The target is the protein ApaG from Asticcacaulis.

Target sequence: MPYQHTSHGITVSVEVDYVPQEESGHDDRYLWAYHITLINGSDEVVQLKTRHWDIMDGLGRVQVVEGPGVVGEVPILRPGQAYTYSSGCPLPTPSGSMGGYYMFERDDGVALRVKIPDFSLDLPDIRRVLN

Starting binder sequence: QEVTRLRAGDIEISFRELKGMIRYFSGKDYSRELIEKLYELYKKFSKLEGSEEERRRAREEVLREVRELKDDERLLKAFEIALNVGF

Folding the sequences together gives this model.
């Protein structure tokens, strides 16, 4: 089941994948790729204005990342339009989580807080199970 | 507990992580020499401070430099995604 949440008719969908890396033997981090799809299912024109990420590692340490737009853009979504982007998240631990919200603005100036569903950053199961 | 507030550009990936992202998003392994040049471009961009417009223009310029190094659409897309780290 993909991570998905709808706020104010705007749906945020997240896909996440672990990115394997060559071992270096030093303070290696673990890296995930994630893919965001934003779908405007409302009847209003909206524009993404800011993002807020809460990132938690496996030791409970939290990073908060905020900024304007996403990937250097502030996309405008007409009713029915979608926008997709990808990025990555390194963690010092083999597990963690991400979540947060986007602030959108309607064409009439109303601000909308749109939840980013919490999603897990996990290692794939690579053990063989003999049963 | 401890909360660290970060901005775009405060989260910098390593050479190893850049190589991994390029492989993942492009589906190809590129030469070490090329990845080293790409990492230098990445580091220059990741340390850039300025307005959102200045950062956007710098992003475009860096991607143009990547295309000059190797005109490969899969590489260009993968590197572009790596520049997105910092959310």
């Amino acid at each position: 089941m993909p991570y998905q949440h709808t706020s104010h008719g705007i749906t945020v969908s997240v896909e996440v994948d672990y990115v394997p890396q060559e071992e270096s033997g030093h303070d290696d981090r673990y890296l995930w790729a994630y893919h965001i799809t934003l779908i405007n299912g409302s009847d209003e024109v909206v524009q993404l204005k800011t993002r807020h990420w809460d990132i938690m590692d496996g030791l409970g340490r939290v990073q908060v990342v905020e900024g304007p737009g996403v990937v250097g853009e502030v996309p405008i979504l007409r009713p029915g339009q979608a926008y997709t982007y990808s990025s990555g998240c390194p963690l010092p631990t083999p597990s963690g989580s991400m979540g947060g919200y986007y602030m959108f603005e309607r064409d009439d100036g109303v601000a909308l807080r749109v939840k980013i569903p919490d999603f897990s950053l996990d290692l794939p199961d690579i053990r063989r199970v003999l049963n | 507990q401890e909360v660290t507030r970060l901005r775009a550009g405060d989260i910098e990936i390593s050479f190893r992580e850049l190589k991994g992202m390029i492989r993942y998003f492009s589906g190809k392994d590129y030469s070490r020499e090329l990845i080293e040049k790409l990492y230098e471009l990445y580091k220059k961009f990741s340390k850039l401070e300025g307005s959102e417009e200045e950062r956007r223009r710098a992003r475009e310029e860096v991607l143009r430099e990547v295309r000059e190094l190797k005109d490969d659409e899969r590489l260009l897309k993968a590197f572009e995604i790596a520049l997105n780290v910092g959310f």

All structures and binding effects described here are computed predictions, and none has been measured.

The first variant combines T4S, R7Y, E17K and R59S, and is probably a far worse binder than the starting design, our initial reference. In the reference, binder Thr4 pairs its backbone with target Val62 and Val64, and binder Glu17 forms a salt bridge with target Arg29. The binder's Arg7 and Arg59 are peripheral. A lysine facing Arg29 could replace attraction with repulsion, but the variant cannot be placed reliably on the target, so the cause stays uncertain.

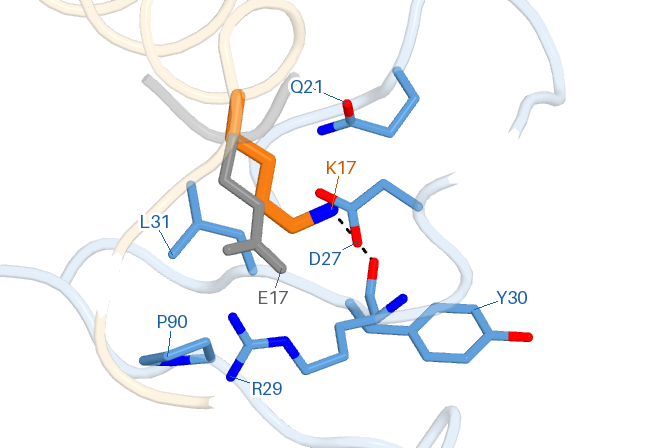
E17K near target Gln21, Arg29 and Leu31, with the old side chain in gray, the new one in orange and target residues in blue. These views use one predicted model apiece and draw its polar contacts as dashes; only those that persist from model to model count as bonds in the text.

When E2V and R5K are introduced, the complex is predicted to be about as tight as before. Both sit in the binder's first strand. Position 2 bonds to target Val62 through its backbone, which valine does equally well. Binder Lys5 gives up the arginine's packing on target Val64 but preserves the salt bridge to Glu66. The reference is unchanged.

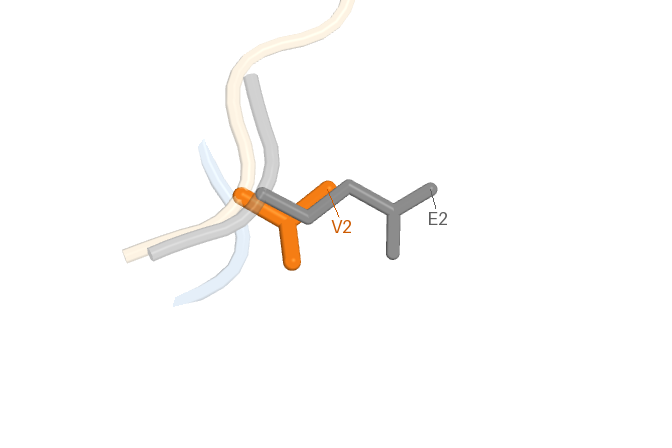
E2V, with no target residue near enough to be drawn.

Under the R16D, I81Y, V85S and F87Y variant, interaction with the target is expected to be disfavoured. Arg16, in the binder's first helix, forms a salt bridge with target Asp28 and hydrogen bonds to nearby backbone; the short, acidic aspartate does neither. Binder Ser85 loses the valine's packing on target Gly88, while Tyr81 still rests on target Ser86. Binder Tyr87 gains packing against target Arg51, Val70 and Val71, apparently too little to compensate.

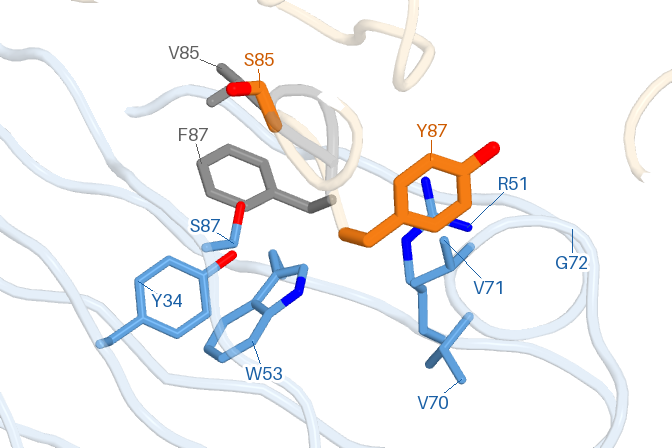
F87Y and V85S, with target Arg51, Trp53, Val70, Val71 and Ser87.

Next, M21F with D29E is probably a neutral change. In the binder's first helix, Phe21 keeps the methionine's contact with target Leu31 and also reaches Ser87 and Gly88. Binder position 29, in a loop, has no lasting contact with either side chain. Extra contact need not improve a prediction, and the reference stays.

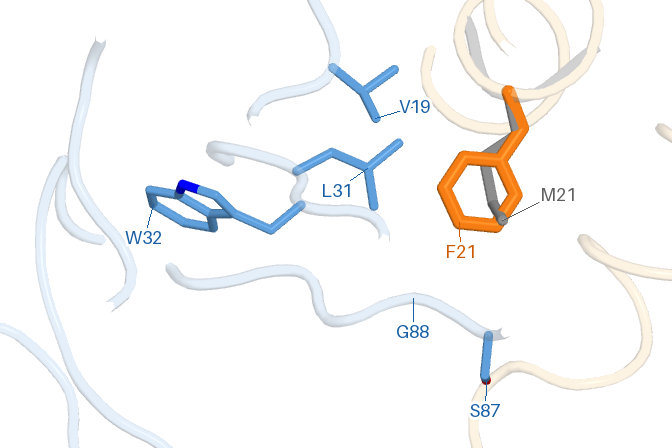
M21F, with target Val19, Leu31, Ser87 and Gly88.

With R16Y, E17D, N84Q and V85S, the modelled complex is weaker. Binder Tyr16 lies against target Glu23 and Ser24 without the arginine's salt bridge. Binder Asp17 still pairs with target Arg29 but no longer packs on Leu31. Near the binder's C-terminus, Gln84 loses the asparagine's hydrogen bonds to target Ser86 and Ser87, and Ser85 trades packing for polar contacts. Any of these losses could contribute.

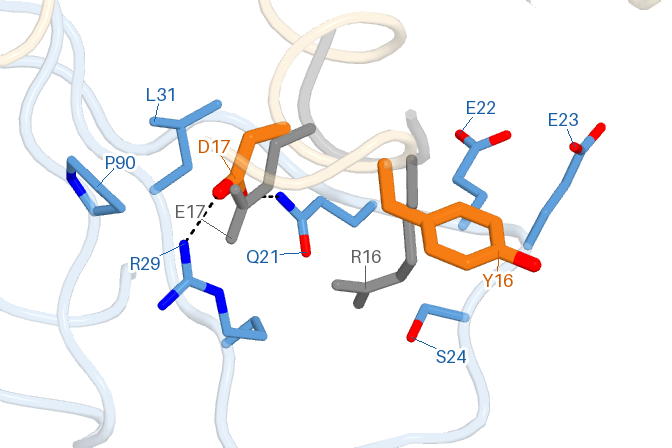
R16Y and E17D, with target Gln21, Glu23, Ser24, Arg29 and Leu31.

The M21A and V85I variant is predicted to favour interaction with the target. Binder Ala21 only grazes target Val19 and Leu31, while Ile85 packs on target Gly88. Around them, binder Gly86 gains backbone pairing with Gly88, and binder Tyr24 gains packing and a hydrogen bond with target His35. Trimming one hydrophobic side chain while enlarging another may let the binder settle better, although their effects cannot be separated. This variant becomes the reference.

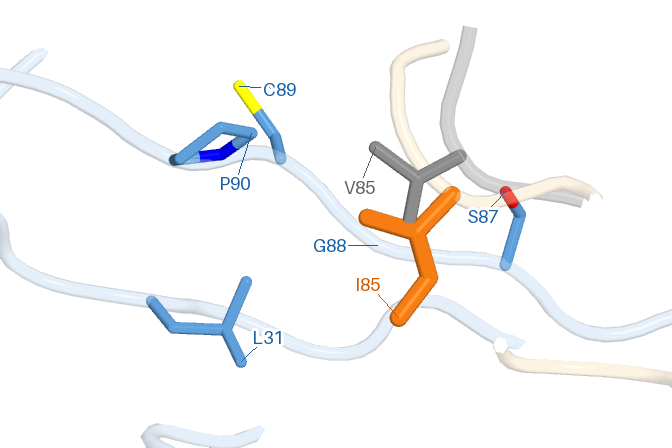
V85I, with target Leu31, Ser87, Gly88 and Pro90.

S14N with F87E probably makes little difference to binding. Binder position 14, in a loop, remains at the fringe of the interface near target Arg29. In the current reference, the binder's terminal Phe87 packs among target Trp53, Ile55, Val65, Cys89 and Met98. Glutamate instead forms a salt bridge with target Arg51 and hydrogen bonds with Val71, Tyr85 and Ser87. Hydrophobic packing and polar bonding seem to be a roughly even exchange, and the reference is retained.

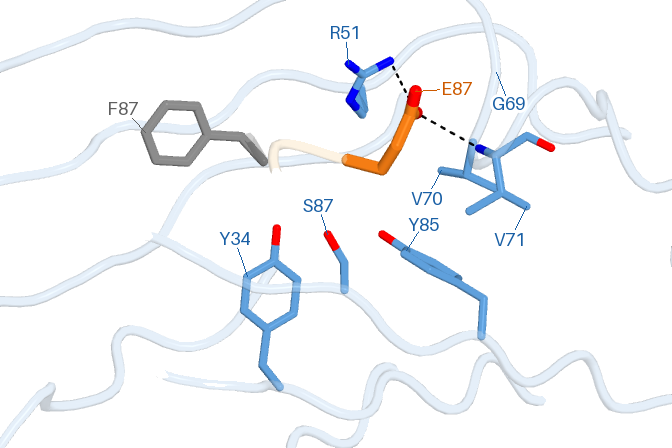
F87E, with target Arg51, Val71, Tyr85 and Ser87.

When Q1S, L6T, S14E and R16S are introduced, the complex is expected to be weaker. Binder position 1 contributes little either way. Binder Thr6 gains a hydrogen bond to target Gln63 but loses the leucine's packing on Val65 and backbone pairing with Glu66. Binder Glu14 rests on target Arg29, while Ser16 bonds to target Gln21 and cannot replace the salt bridge to Asp28. Shorter strand pairing and the missing charge are both plausible causes.

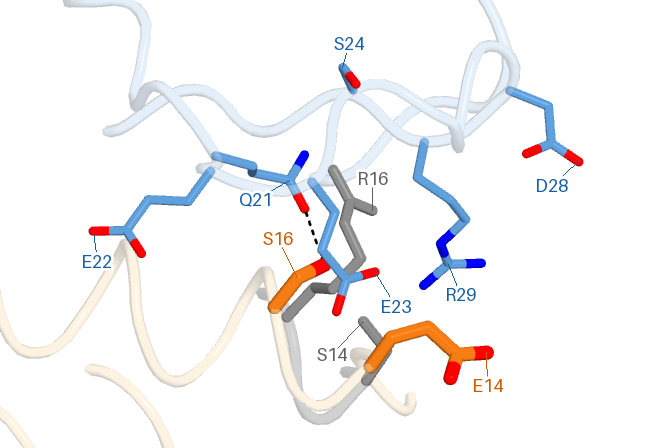
R16S and S14E, with target Gln21, Asp28 and Arg29.

Under R5N and A21T, predicted interaction is strongly disfavoured, and no dependable bound structure emerges. In the reference, binder Arg5 only brushes target Val64, and Ala21 sits lightly against target Val19 and Leu31. These contacts do not explain the result. Size alone is an unlikely answer at position 21, where earlier designs accommodate methionine and phenylalanine.

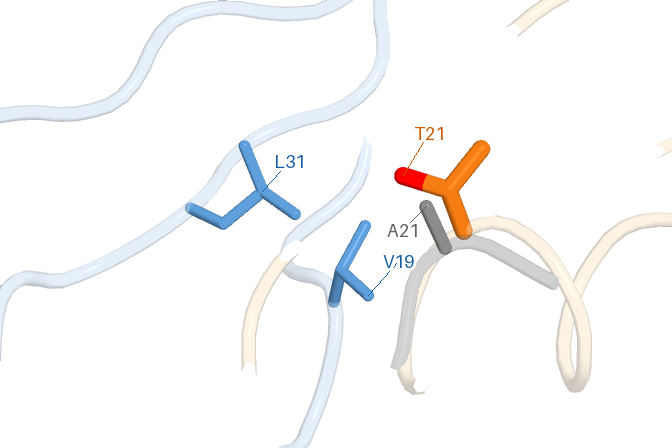
A21T beside target Val19 and Leu31, with the variant superimposed on the earlier design's pose.

The pair E17A and I81L probably gives a much poorer binder. Leu81, in the binder's fourth helix, packs on target Ser86 just as isoleucine does. Binder Ala17 keeps its backbone bond to target Gln21 but loses both packing and the salt bridge with Arg29, and binder Glu12 also lets go of that arginine. The contacts suggest that position 17 needs a side chain able to engage Arg29.

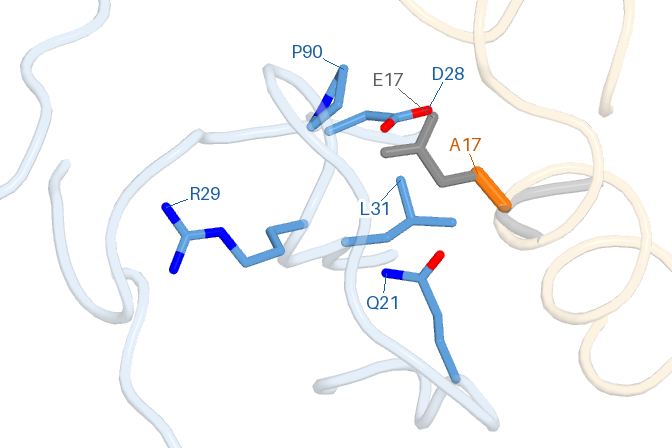
E17A, with target Gln21, Arg29 and Leu31.

Introducing I13M, R16L, F25Y and E52D makes the predicted complex far weaker. In the reference, binder Ile13 and Glu52 make only glancing contacts, and Phe25 packs on target Ala33. Leucine at binder position 16 cannot form the arginine's salt bridge, and Tyr25 adds a hydroxyl at a nonpolar contact. Either could matter, but there is no trustworthy model of the complex in which to check.

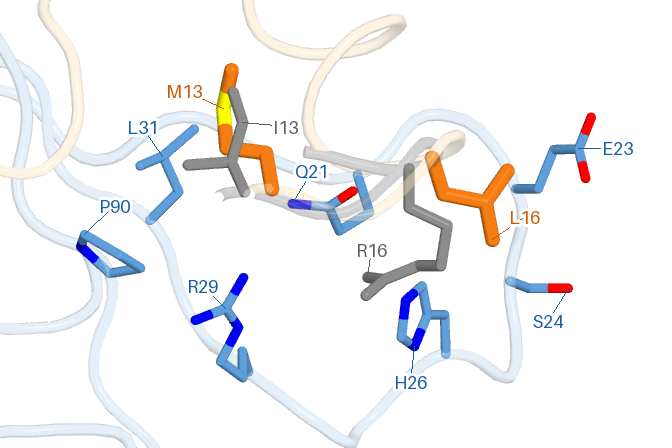
R16L and I13M, with target Gln21, Glu23, Arg29 and Pro90.

Under the R16E and Y24V variant, interaction is expected to be heavily disfavoured. Binder Glu16 puts negative charge near target Glu22 and Glu23, where arginine complements an acidic loop. One face of the binder's first helix also loses Tyr24, which hydrogen bonds to target Asp17 and His35 and packs across them, Val19 and Ala33. Valine reaches only Val19. Repulsion and lost coverage probably add together.

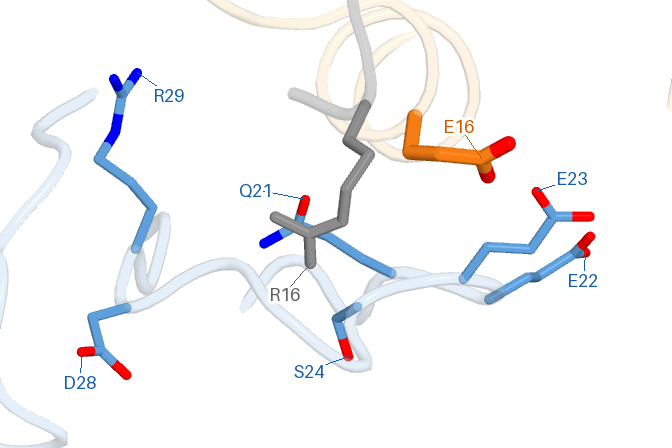
R16E, with target Glu22, Glu23 and Asp28.

The combination I13L, S14N, E17Q and F87E is probably a better binder. Binder Leu13 packs on target Pro90, which isoleucine only skims, and Asn14 hydrogen bonds to target Asp27. Binder Gln17 gives up the salt bridge, yet hydrogen bonds to target Arg29 and the Tyr30 backbone while packing on Gln21, Arg29 and Leu31. Binder Glu87 again pairs with target Arg51, and Arg16 now pairs with Asp27.

Since S14N and F87E together are about neutral, the gain likely depends on I13L, E17Q or both, perhaps in concert with that pair. All four mutations pass into the new reference.

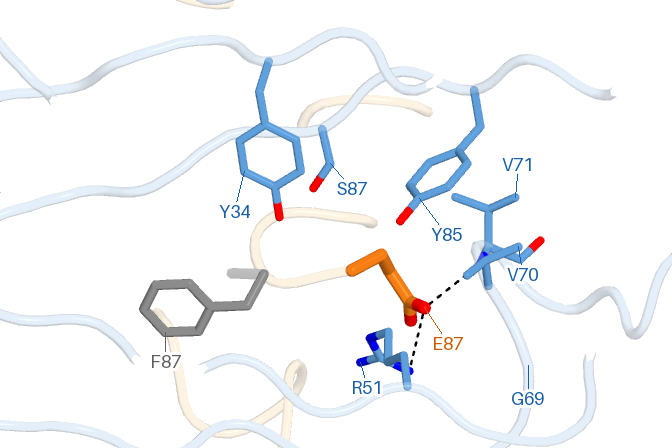
F87E, with target Arg51, Val70, Val71, Tyr85 and Ser87.

When L6V, L13M, R16I and Q17E are introduced, the modelled complex is much weaker. Binder Val6 loses backbone pairing with target Glu66, and Met13 shifts from target Pro90 to Leu31. Binder Ile16 cannot pair with target Asp27. Binder Glu17 restores the salt bridge to target Arg29 but drops the glutamine's contacts with Gln21, Tyr30 and Leu31, so one recovered charge pair appears insufficient against these losses.

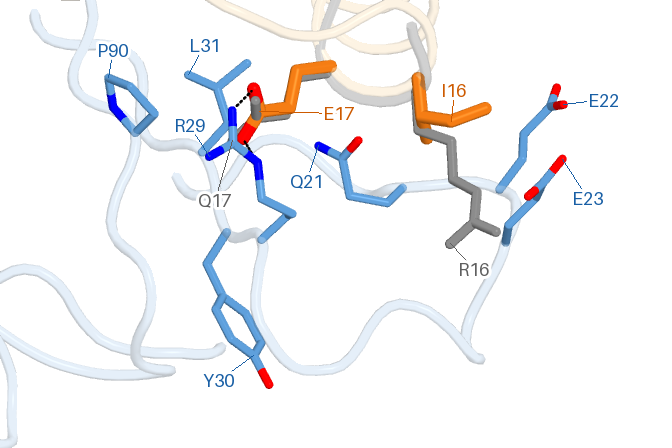
Q17E and R16I, with target Gln21, Arg29, Tyr30 and Leu31.

Under L6F and R16Y, predicted interaction is sharply disfavoured. Binder Phe6 preserves the leucine's packing on target Gln63 and backbone pairing with Val64 and Glu66. Binder Tyr16 loses the bonds to target Asp27 and Ser24 and hardly reaches Gln21. This points toward position 16, although an effect of the bulkier Phe6 cannot be excluded.

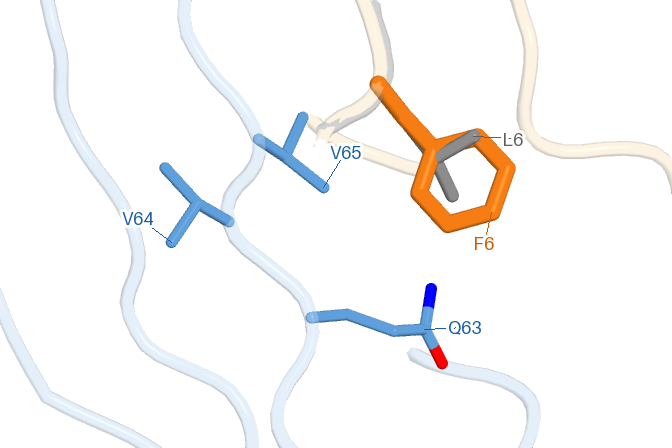
L6F, with target Gln63, Val64 and Val65.

V3E with E87K probably yields a worse binder. In the binder's first strand, Glu3 loses the valine's packing on target Val62, and the backbone pairing of binder Thr4 and Leu6 with target Val64 disappears. Binder Lys87 keeps only a backbone bond to target Arg51, consistent with a positive side chain being unwelcome beside that arginine. The reference stands.

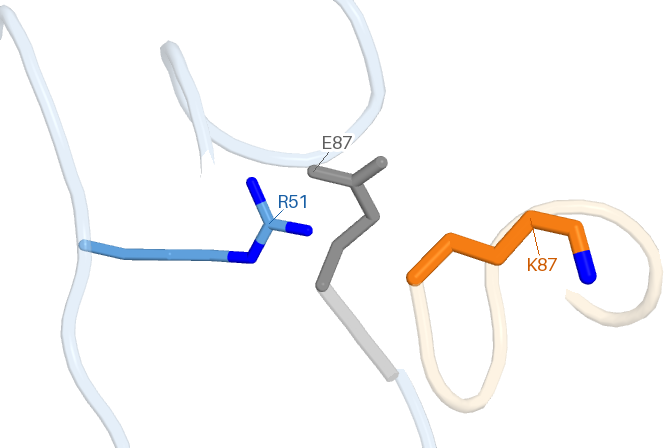
E87K beside target Arg51, with the old binder superimposed on the new pose.

The best design overall carries I13L, S14N, E17Q, M21A, V85I and F87E. It is predicted to bind far better than the starting design, with a confidently modelled interface.

Final binder sequence: QEVTRLRAGDIELNFRQLKGAIRYFSGKDYSRELIEKLYELYKKFSKLEGSEEERRRAREEVLREVRELKDDERLLKAFEIALNIGE

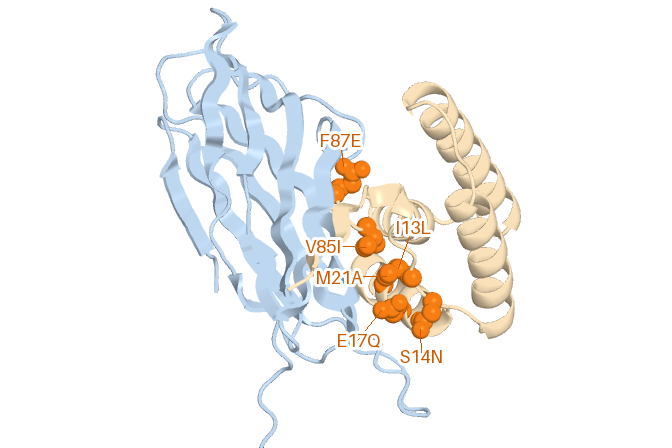
The whole final complex, with the target in pale blue, the binder in pale orange and side chains that differ from the start as orange spheres.

The predictions favour a binder that pairs a strand with target Val62 to Glu66, using backbone bonds from binder Thr4 and Leu6, supported by hydrophobic packing from Val3 and Leu6. Binder Ile11, Leu13 and Ile85 supply aliphatic side chains around target Pro90.

Along the binder's first helix, they favour arginine at 16 for the target's acidic loop: every variant replacing it fares worse, though each carries other mutations too. Position 17 suits a long polar side chain that engages target Arg29, with glutamine in the best design. Alanine suffices at 21, while Tyr24 offers both a ring and a hydroxyl to target Asp17 and His35. At the binder's C-terminus, the models favour backbone bonds to target Ser87 and Gly88, with either glutamate at 87 for target Arg51 or phenylalanine for the hydrophobic patch around Trp53.

The predictions argue against negative charge at binder positions 3 and 16, positive charge at 17 and 87, small side chains at 17 and 24, and serine at 85, with the caution that each was tested only alongside other mutations.